# A minibinder for asymmetrical bis(5'-nucleosyl)-tetraphosphatase

The target was bis(5'-nucleosyl)-tetraphosphatase [asymmetrical] from the TACK group.

Target sequence: MLWKDVLKNMLKEYSAGAVLFGNFANNERKFLLLHYTSGHWDFPKGNVEAGETETETVKREIFEETGITDIRFVEGFVQPTFYKYKRGGSLVHKKVSFYLAQTATSSIKLSNEHQDFLWAECFSALTTLTYRSARDILVSADKFIKDRQKI

Starting minibinder sequence: QPSPNMSPSSRKAYRQLRELYELTRRQIRRRRRRRANGGGGGDDDDDNADDFEIILEYLLDRYPPADQPPEVQEAIEAVRAAIRELRALQ

In silico complex, binder last:
């Protein structure tokens, strides 16, 4: 057993989230961003719990964070991200899988883990998101939606 | 200042390019203040030139430069110049 394999396998976290969009009253595509109490803007996401699929996690986390229940996943879009961080002196290997989902619901009931929200068109979302990886995911999602609409 | 005869699409492109330019200029000023004050340690949370480049690439894909009036072309070049300036400060 290689020592580095033990380190890579000891602390792992799995999260799932979604680029959530809607075409509300003016039929303009808007994306949901959440302002986390840690100070960053990101998509809704959370840890995958035992016995959940990633899409079950997304449904649960979106409901818990926003009150939204009417999401429909866009088939064929999933974007994994990977990063490492330290927790209590241990190295954690984190994976977050981002799905693409649509809702007709614009009203938000925020959880206490978030201080604000924003429904934003793509440019405003790109300038609001804190992390480059989230911007890359949003560009991919916006393009994916456009390509499926065949315009 | 965009022409009053500019199409709605080109007016939107111009406004978004101006906003991106101002965000890039704000970051340039922030970095210059830190250098002038002797604070050598950068804040790793600061947006860098690559972050603004991603947003510019999005805008150019949505509003192809060849289709744009001179005012938008000039705005694109102003953003490119601001990004180059930011990159030189990193």
């Amino acid at each position: 057993m290689l020592w580095k394999d033990v380190l890579k396998n000891m602390l792992k976290e799995y999260s799932a989230g979604a680029v959530l969009f809607g075409n509300f009253a003016n039929n303009e595509r808007k994306f949901l961003l959440l302002h986390y109490t840690s100070g960053h803007w990101d998509f809704p996401k959370g840890n995958v719990e035992a016995g959940e699929t990633e899409t079950e996690t997304v449904k649960r986390e979106i409901f818990e964070e926003t009150g939204i229940t009417d999401i429909r996943f866009v088939e064929g879009f999933v974007q994994p991200t990977f990063y490492k961080y330290k927790r209590g002196g241990s190295l954690v290997h984190k994976k977050v899988s981002f799905y693409l989902a649509q809702t007709a619901t614009s009203s938000i009931k925020l959880s206490n883990e978030h201080q604000d929200f924003l429904w934003a068109e793509c440019f405003s979302a790109l300038t609001t998101l804190t992390y480059r990886s989230a911007r890359d995911i949003l560009v991919s999602a916006d393009k994916f939606i456009k390509d499926r609409q065949k315009i | 200042q965009p022409s009053p005869n500019m199409s709605p699409s080109s007016r939107k492109a111009y406004r978004q390019l101006r906003e991106l330019y101002e965000l890039t200029r704000r970051q340039i000023r922030r970095r210059r203040r830190r250098r002038a004050n002797g604070g050598g340690g950068g804040d790793d949370d600061d947006d860098n030139a690559d972050d603004f480049e991603i947003i510019l690439e999005y805008l150019l894909d949505r509003y192809p430069p060849a289709d744009q009036p001179p005012e938008v072309q000039e705005a694109i070049e102003a953003v490119r110049a601001a990004i180059r300036e930011l990159r030189a400060l990193q």

All structures and outcomes here were computed, not measured, with each effect judged by comparing predicted interfaces.

## The two helices around the target's Phe123

The first design put glutamate in place of Gln16, in the binder's first helix, and computed binding went up. Gln16 had lain against the target's Phe123 and hydrogen-bonded to its Glu121. Glutamate kept the Phe123 contact but traded the hydrogen bond for a nearby like charge, normally a poor exchange. Meanwhile the binder's Lys12 switched its salt bridge from the target's Glu28 to Glu121. That rearrangement may have helped, though the contacts did not clearly explain the gain. This design became the parent, the best so far and the basis for further mutations.

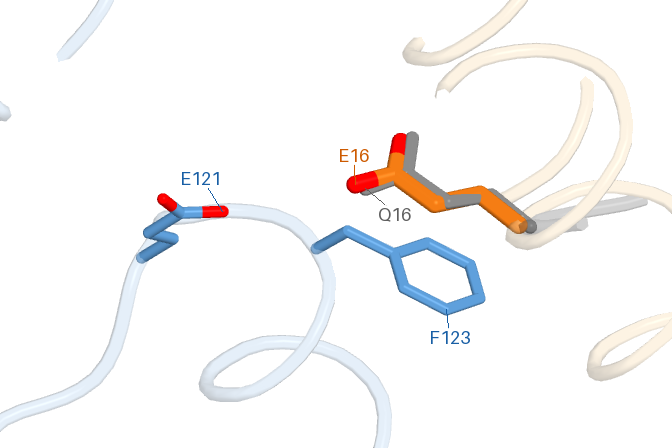
Glutamate (orange) in place of the binder's Gln16 (gray), with the target's Glu121 and Phe123 (blue). Dashes in these pictures mark polar contacts in a single prediction; the text follows the consensus of the predictions, so the two can differ.

With leucine in place of Ile55 and methionine in place of Tyr58, both in the second helix, predicted binding was far weaker. In the parent, Ile55 touched the target's Phe123, Leu126 and Thr127, while Tyr58 covered Cys122, Phe123 and Leu126. The new design had no reliable bound arrangement. Both replacements were hydrophobic, so this patch probably demanded a particular shape as well, but the two effects could not be separated.

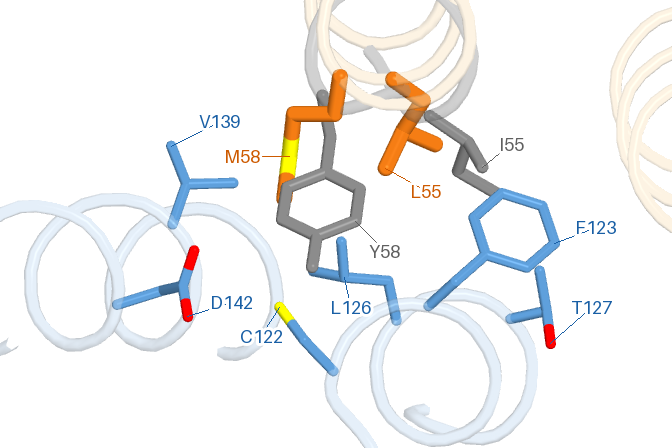
Methionine in place of Tyr58 and leucine in place of Ile55, near the target's Cys122, Phe123, Leu126 and Thr127.

Another design reworked the first helix with asparagine in place of Lys12, tyrosine in place of Glu16, aspartate in place of Glu19 and threonine in place of Leu20. It came out far behind in the prediction. Lys12 had paired with the target's Glu121, and the other three had all rested on Phe123. The shorter side chains at 19 and 20 may have left that ring poorly covered, but the binder's placement was too uncertain to single out any mutation.

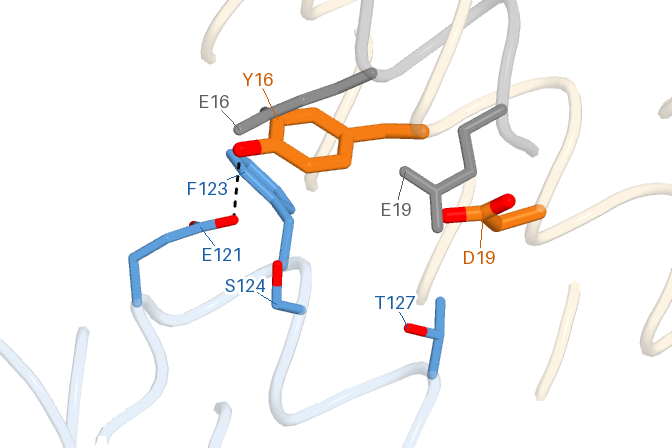
Tyrosine in place of Glu16 and aspartate in place of Glu19, with the target's Glu121, Phe123, Ser124 and Thr127.

Alanine in place of Glu16, on its own, was predicted to weaken binding sharply. Glutamate had reached the target's Phe123, and with alanine the complex could not be modelled with confidence. Since glutamine had also reached the ring, the likely lesson was that position 16 needed length: even a polar side chain can lay its methylene groups against an aromatic face.

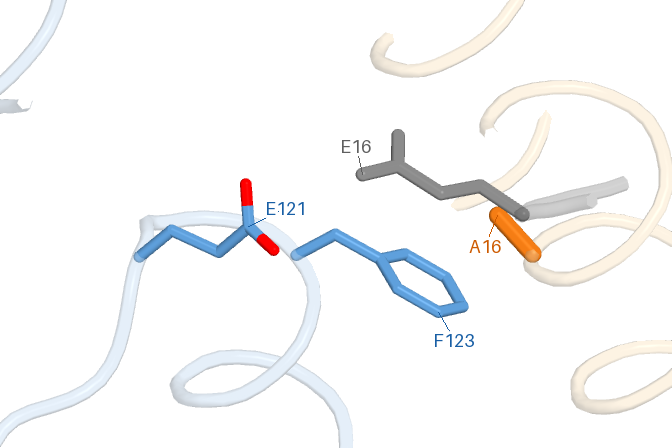
Alanine in place of Glu16, beside the target's Glu121 and Phe123.

Computed binding also went down steeply with leucine in place of Gly39 and phenylalanine in place of Tyr58. Gly39 sat in the long loop between the first two helices without a lasting target contact, whereas Tyr58 lay on the target's Cys122, Phe123 and Leu126. No trustworthy binding position emerged. Removing the tyrosine's polar hydroxyl could have mattered, as could restricting the flexible loop. The parent was kept.

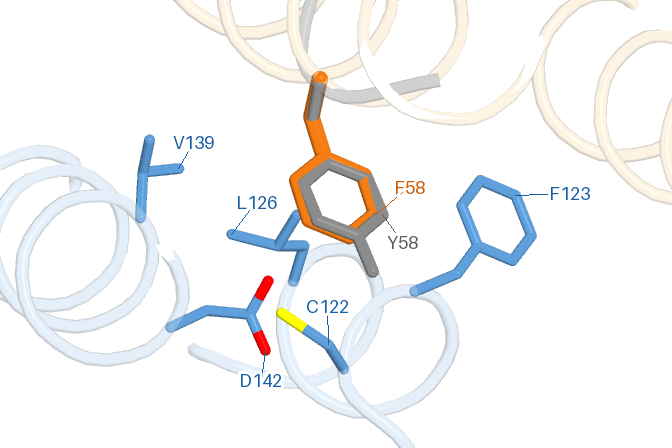
Phenylalanine in place of Tyr58, with the target's Cys122, Phe123, Leu126, Val139 and Asp142.

## The second helix along the target's Arg132 to Lys146

Tryptophan in place of Asp51 made predicted binding weaker. The aspartate had formed salt bridges with the target's Arg132 and Arg135, and after the mutation the binder's position was uncertain. A bulky indole probably fitted badly beside these arginines, and it offered no oxygen to accept their hydrogen bonds.

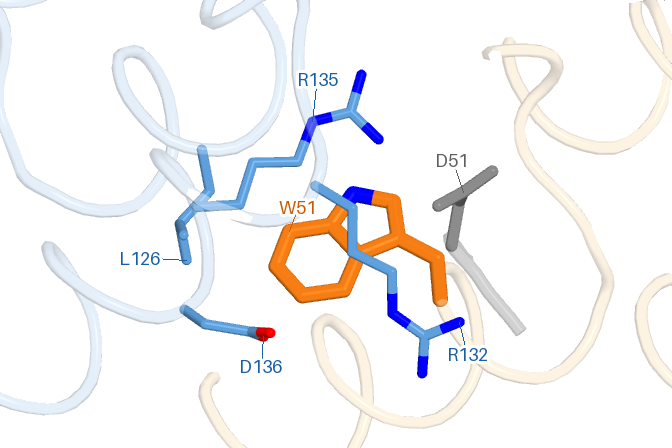
Tryptophan in place of Asp51, near the target's Leu126, Arg132, Arg135 and Asp136.

A design with tryptophan in place of Tyr58 and glycine in place of Asp67 came out ahead in the prediction. Trp58 kept the tyrosine's contacts with the target's Cys122, Phe123 and Leu126, extended to Val139 and Asp142, and hydrogen-bonded to Asp142. An indole suits such a spot, offering a broad hydrophobic face and an NH for a carboxylate at the edge. Loop position 67 had no persistent target contact before or after, so tryptophan was the likelier cause, although it was not tested alone. Both mutations were carried forward.

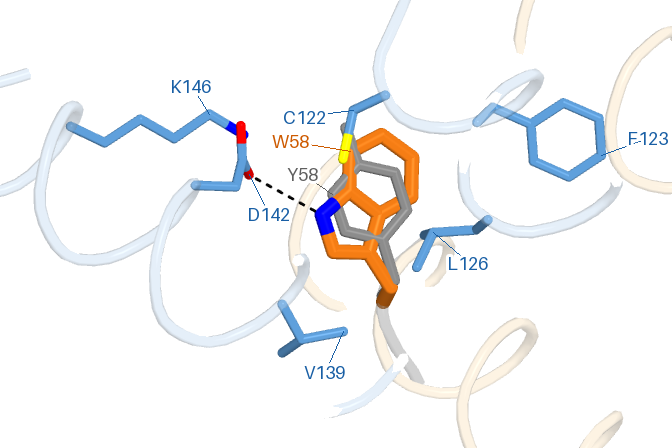
Tryptophan in place of Tyr58, with the target's Cys122, Phe123, Leu126, Val139, Asp142 and Lys146.

Leucine in place of Ile54 was predicted to strengthen binding greatly. Isoleucine had leaned on the target's Arg132, while leucine lay against both Arg132 and Arg135. Nearby, the binder's Asp50 gained a backbone hydrogen bond to Arg132, Asn48 lost its hydrogen bond to that residue, and Asp51 and Ile55 lost their packing against Arg135. Leucine branches farther from the backbone than isoleucine, which plausibly fitted the arginines' aliphatic stems better, and it is also more favorable in a helix. This design became the parent.

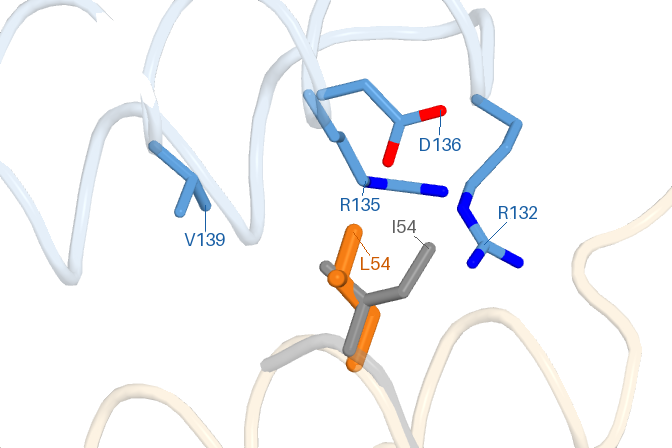
Leucine in place of Ile54, with the target's Arg132, Arg135, Asp136 and Val139.

Computed binding went up with a combination of glutamate in place of Arg29, proline in place of Asp44, serine in place of Asp51 and phenylalanine in place of Leu56. Ser51 gave up the aspartate's salt bridges but sat against the target's Arg135 and hydrogen-bonded to it. Positions 29 and 56 still made no regular contact, and Pro44 only grazed the target's Thr130 and Tyr131.

The binder's loop also engaged differently. Asp46 now lay against the target's Tyr131 and Arg132 and hydrogen-bonded to the backbone of Arg132, while Asp50 lost its bond to that arginine. A smaller residue at 51 or a stiffer loop might have allowed this, but no single mutation could be credited. All four passed into the new parent.

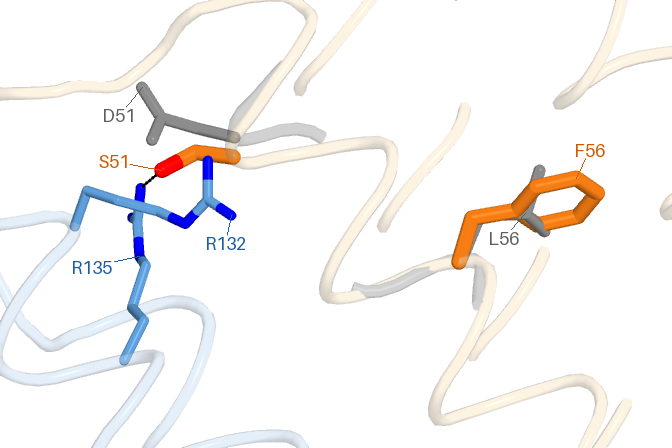
Serine in place of Asp51 and phenylalanine in place of Leu56, with the target's Arg132 and Arg135.

Proline in place of Gly41, together with glutamate in place of Arg62, left predicted binding about the same. Arg62, in the second helix, had been close to the target's like-charged Lys146. Glutamate formed a salt bridge with that lysine but also came near the target's Asp142, so one repulsion may simply have replaced another. Loop position 41 stayed clear of the target, and neither mutation was kept.

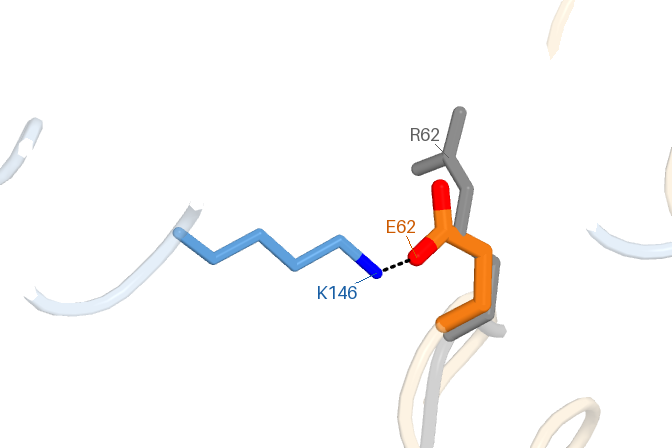
Glutamate in place of Arg62, beside the target's Lys146.

## The binder's loop and the margins of the interface

The prediction was essentially level with the parent for glycine in place of Gln1 and proline in place of Gly41. Neither the N-terminal residue nor the loop position held a contact with the target in either form, consistent with the lack of effect.

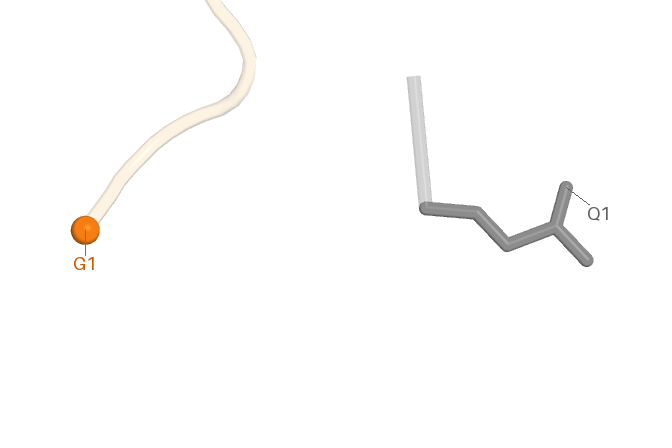
Glycine in place of Gln1, with the old binder laid onto the new pose and no target residue close enough to draw.

Predicted binding was much weaker with phenylalanine in place of Leu23 and proline in place of Asp47. Phe23, in the first helix, still touched the target's Thr127 as leucine had. Pro47 lost the aspartate's salt bridge with the target's Arg135, and the neighboring Asp46 lost its contacts with Tyr131 and Arg132. Proline removes the charge and constrains the backbone, so a displaced loop seemed the likelier cause, though the larger ring at 23 could have contributed.

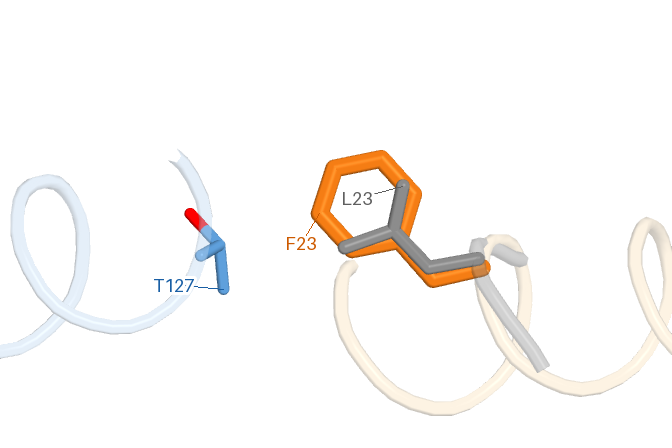
Phenylalanine in place of Leu23, next to the target's Thr127.

Leucine in place of Arg34 made little difference to computed binding. This first-helix position did not engage the target with either side chain. The binder's Leu54 lost its contact with the target's Arg132, apparently at little cost, and the mutation was not retained.

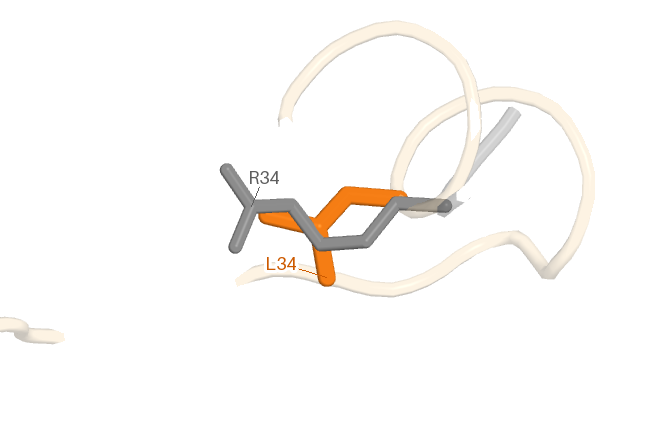
Leucine in place of Arg34, with no target residue near enough to be shown.

Histidine in place of Gln73 likewise left predicted binding nearly unchanged. The residue sat in the binder's third helix, and neither side chain made a sustained contact with the target.

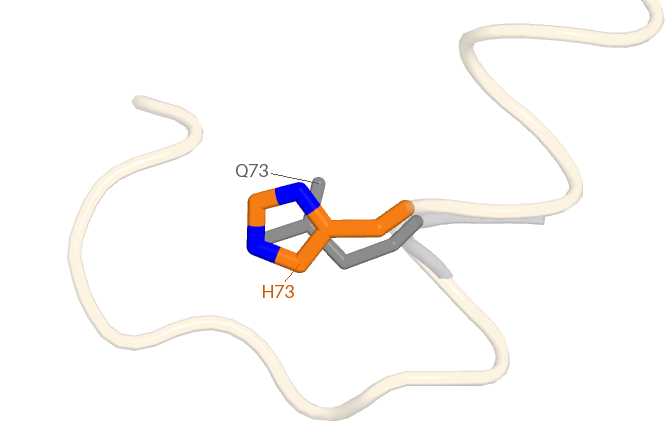
Histidine in place of Gln73, with no target residue within drawing range.

A design with glutamate in place of Lys12, glutamine in place of both Glu16 and Glu19, and alanine in place of Ser51 fell far behind in the prediction. Both glutamines still rested on the target's Phe123, but the charge reversal at 12 removed the salt bridge with Glu121. Ala51 could not hydrogen-bond to the target's Arg135 and only brushed the arginines, and the binder's Asp46 again let go of Tyr131 and Arg132. The design also undid the earlier favorable mutation at 16, so several losses may have added up.

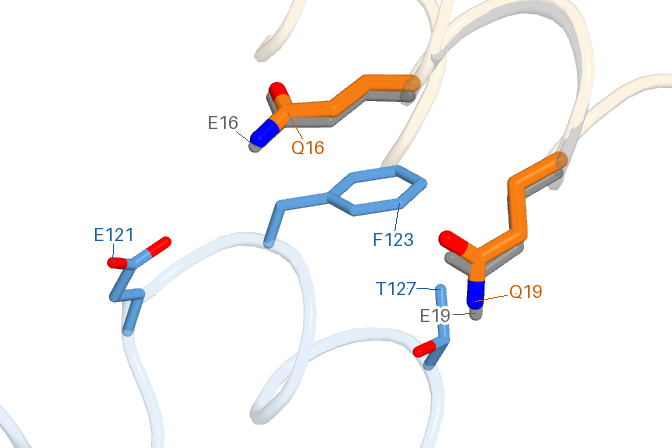
Glutamine in place of Glu16 and of Glu19, with the target's Glu121, Phe123 and Thr127.

With tyrosine in place of Asp46, computed binding held roughly steady. The aspartate had touched the target's Tyr131 and Arg132, hydrogen-bonded to the backbones of Thr130 and Arg132, and used its own backbone to bond with Arg135. Tyrosine kept that last bond and lay against Thr130 and Tyr131, while the binder's Ser51 lost its hydrogen bond to Arg135. Aromatic packing may have compensated for the missing polar contacts, suggesting that the loop had more than one way to sit here. The parent stayed as it was.

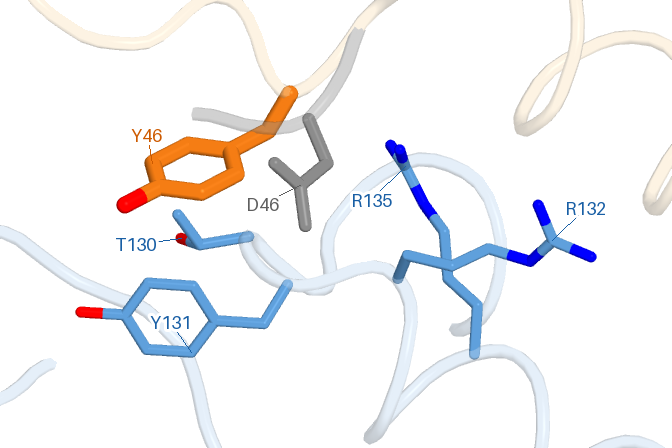
Tyrosine in place of Asp46, with the target's Thr130, Tyr131, Arg132 and Arg135.

Arginine in place of Lys12 had no appreciable effect on predicted binding. It did not maintain the lysine's salt bridge with the target's Glu121, and the binder's Leu54 lost touch with Arg132. The bridge therefore looked dispensable, and was unlikely by itself to explain the earlier results involving positions 12 and 16.

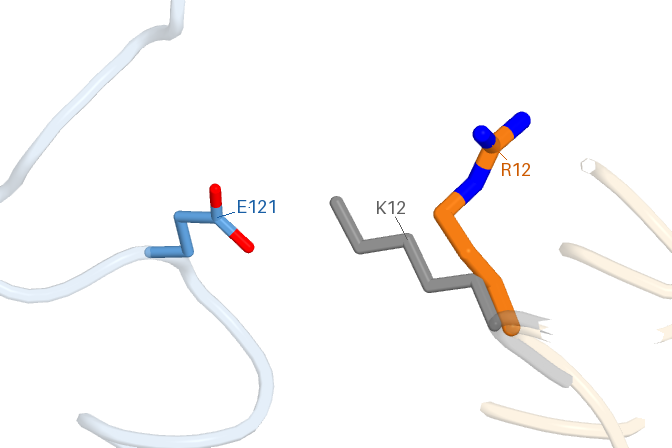
Arginine in place of Lys12, near the target's Glu121.

## The interface as a whole

The best design carried Glu16, Glu29, Pro44, Ser51, Leu54, Phe56, Trp58 and Gly67 as its mutations. Its predicted binding was far stronger than that of the starting design, and its interface was modelled with confidence.

Final minibinder sequence: QPSPNMSPSSRKAYRELRELYELTRRQIERRRRRRANGGGGGDPDDDNADSFELIFEWLLDRYPPAGQPPEVQEAIEAVRAAIRELRALQ

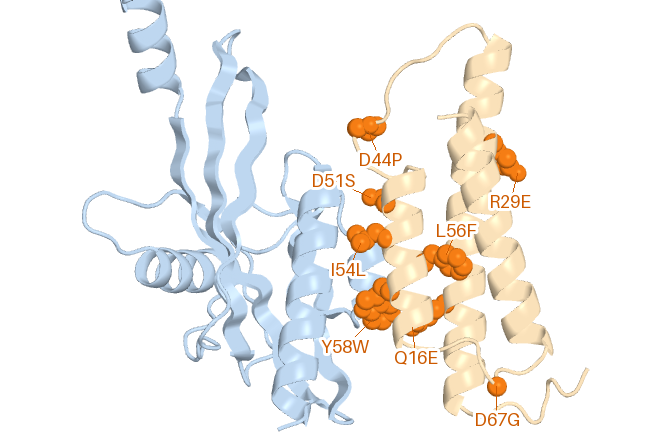
The final complex, with the target in pale blue, the binder in pale orange and the side chains that differ from the start as orange spheres.

The predictions favored a binder that enclosed the target's Phe123 from two helices, using Glu16, Glu19 and Leu20 on the first and Ile55, Trp58 and Leu59 on the second, with Leu23 on the target's Thr127. Position 16 did best with a long side chain, preferably glutamate. Position 58 appeared to want a large aromatic able to donate a hydrogen bond to the target's Asp142.

Around the target's Arg132 and Arg135, the predictions most clearly favored leucine at binder position 54, which in the final model also reached Asp136 and Val139. They were consistent with a small polar residue at 51, an aspartate at 47 to pair with Arg135, and either aspartate or tyrosine at 46 against the target's Thr130 and Tyr131.

The clearest things to avoid were alanine at 16 and tryptophan at 51. Proline at 47, methionine or phenylalanine at 58, leucine at 55, and shorter residues at 19 and 20 were suspect, but appeared only alongside other mutations. Adjusting the peripheral salt bridges at 12 and 62, or mutating the non-contacting positions 1, 34, 41 and 73, brought no clear predicted gain.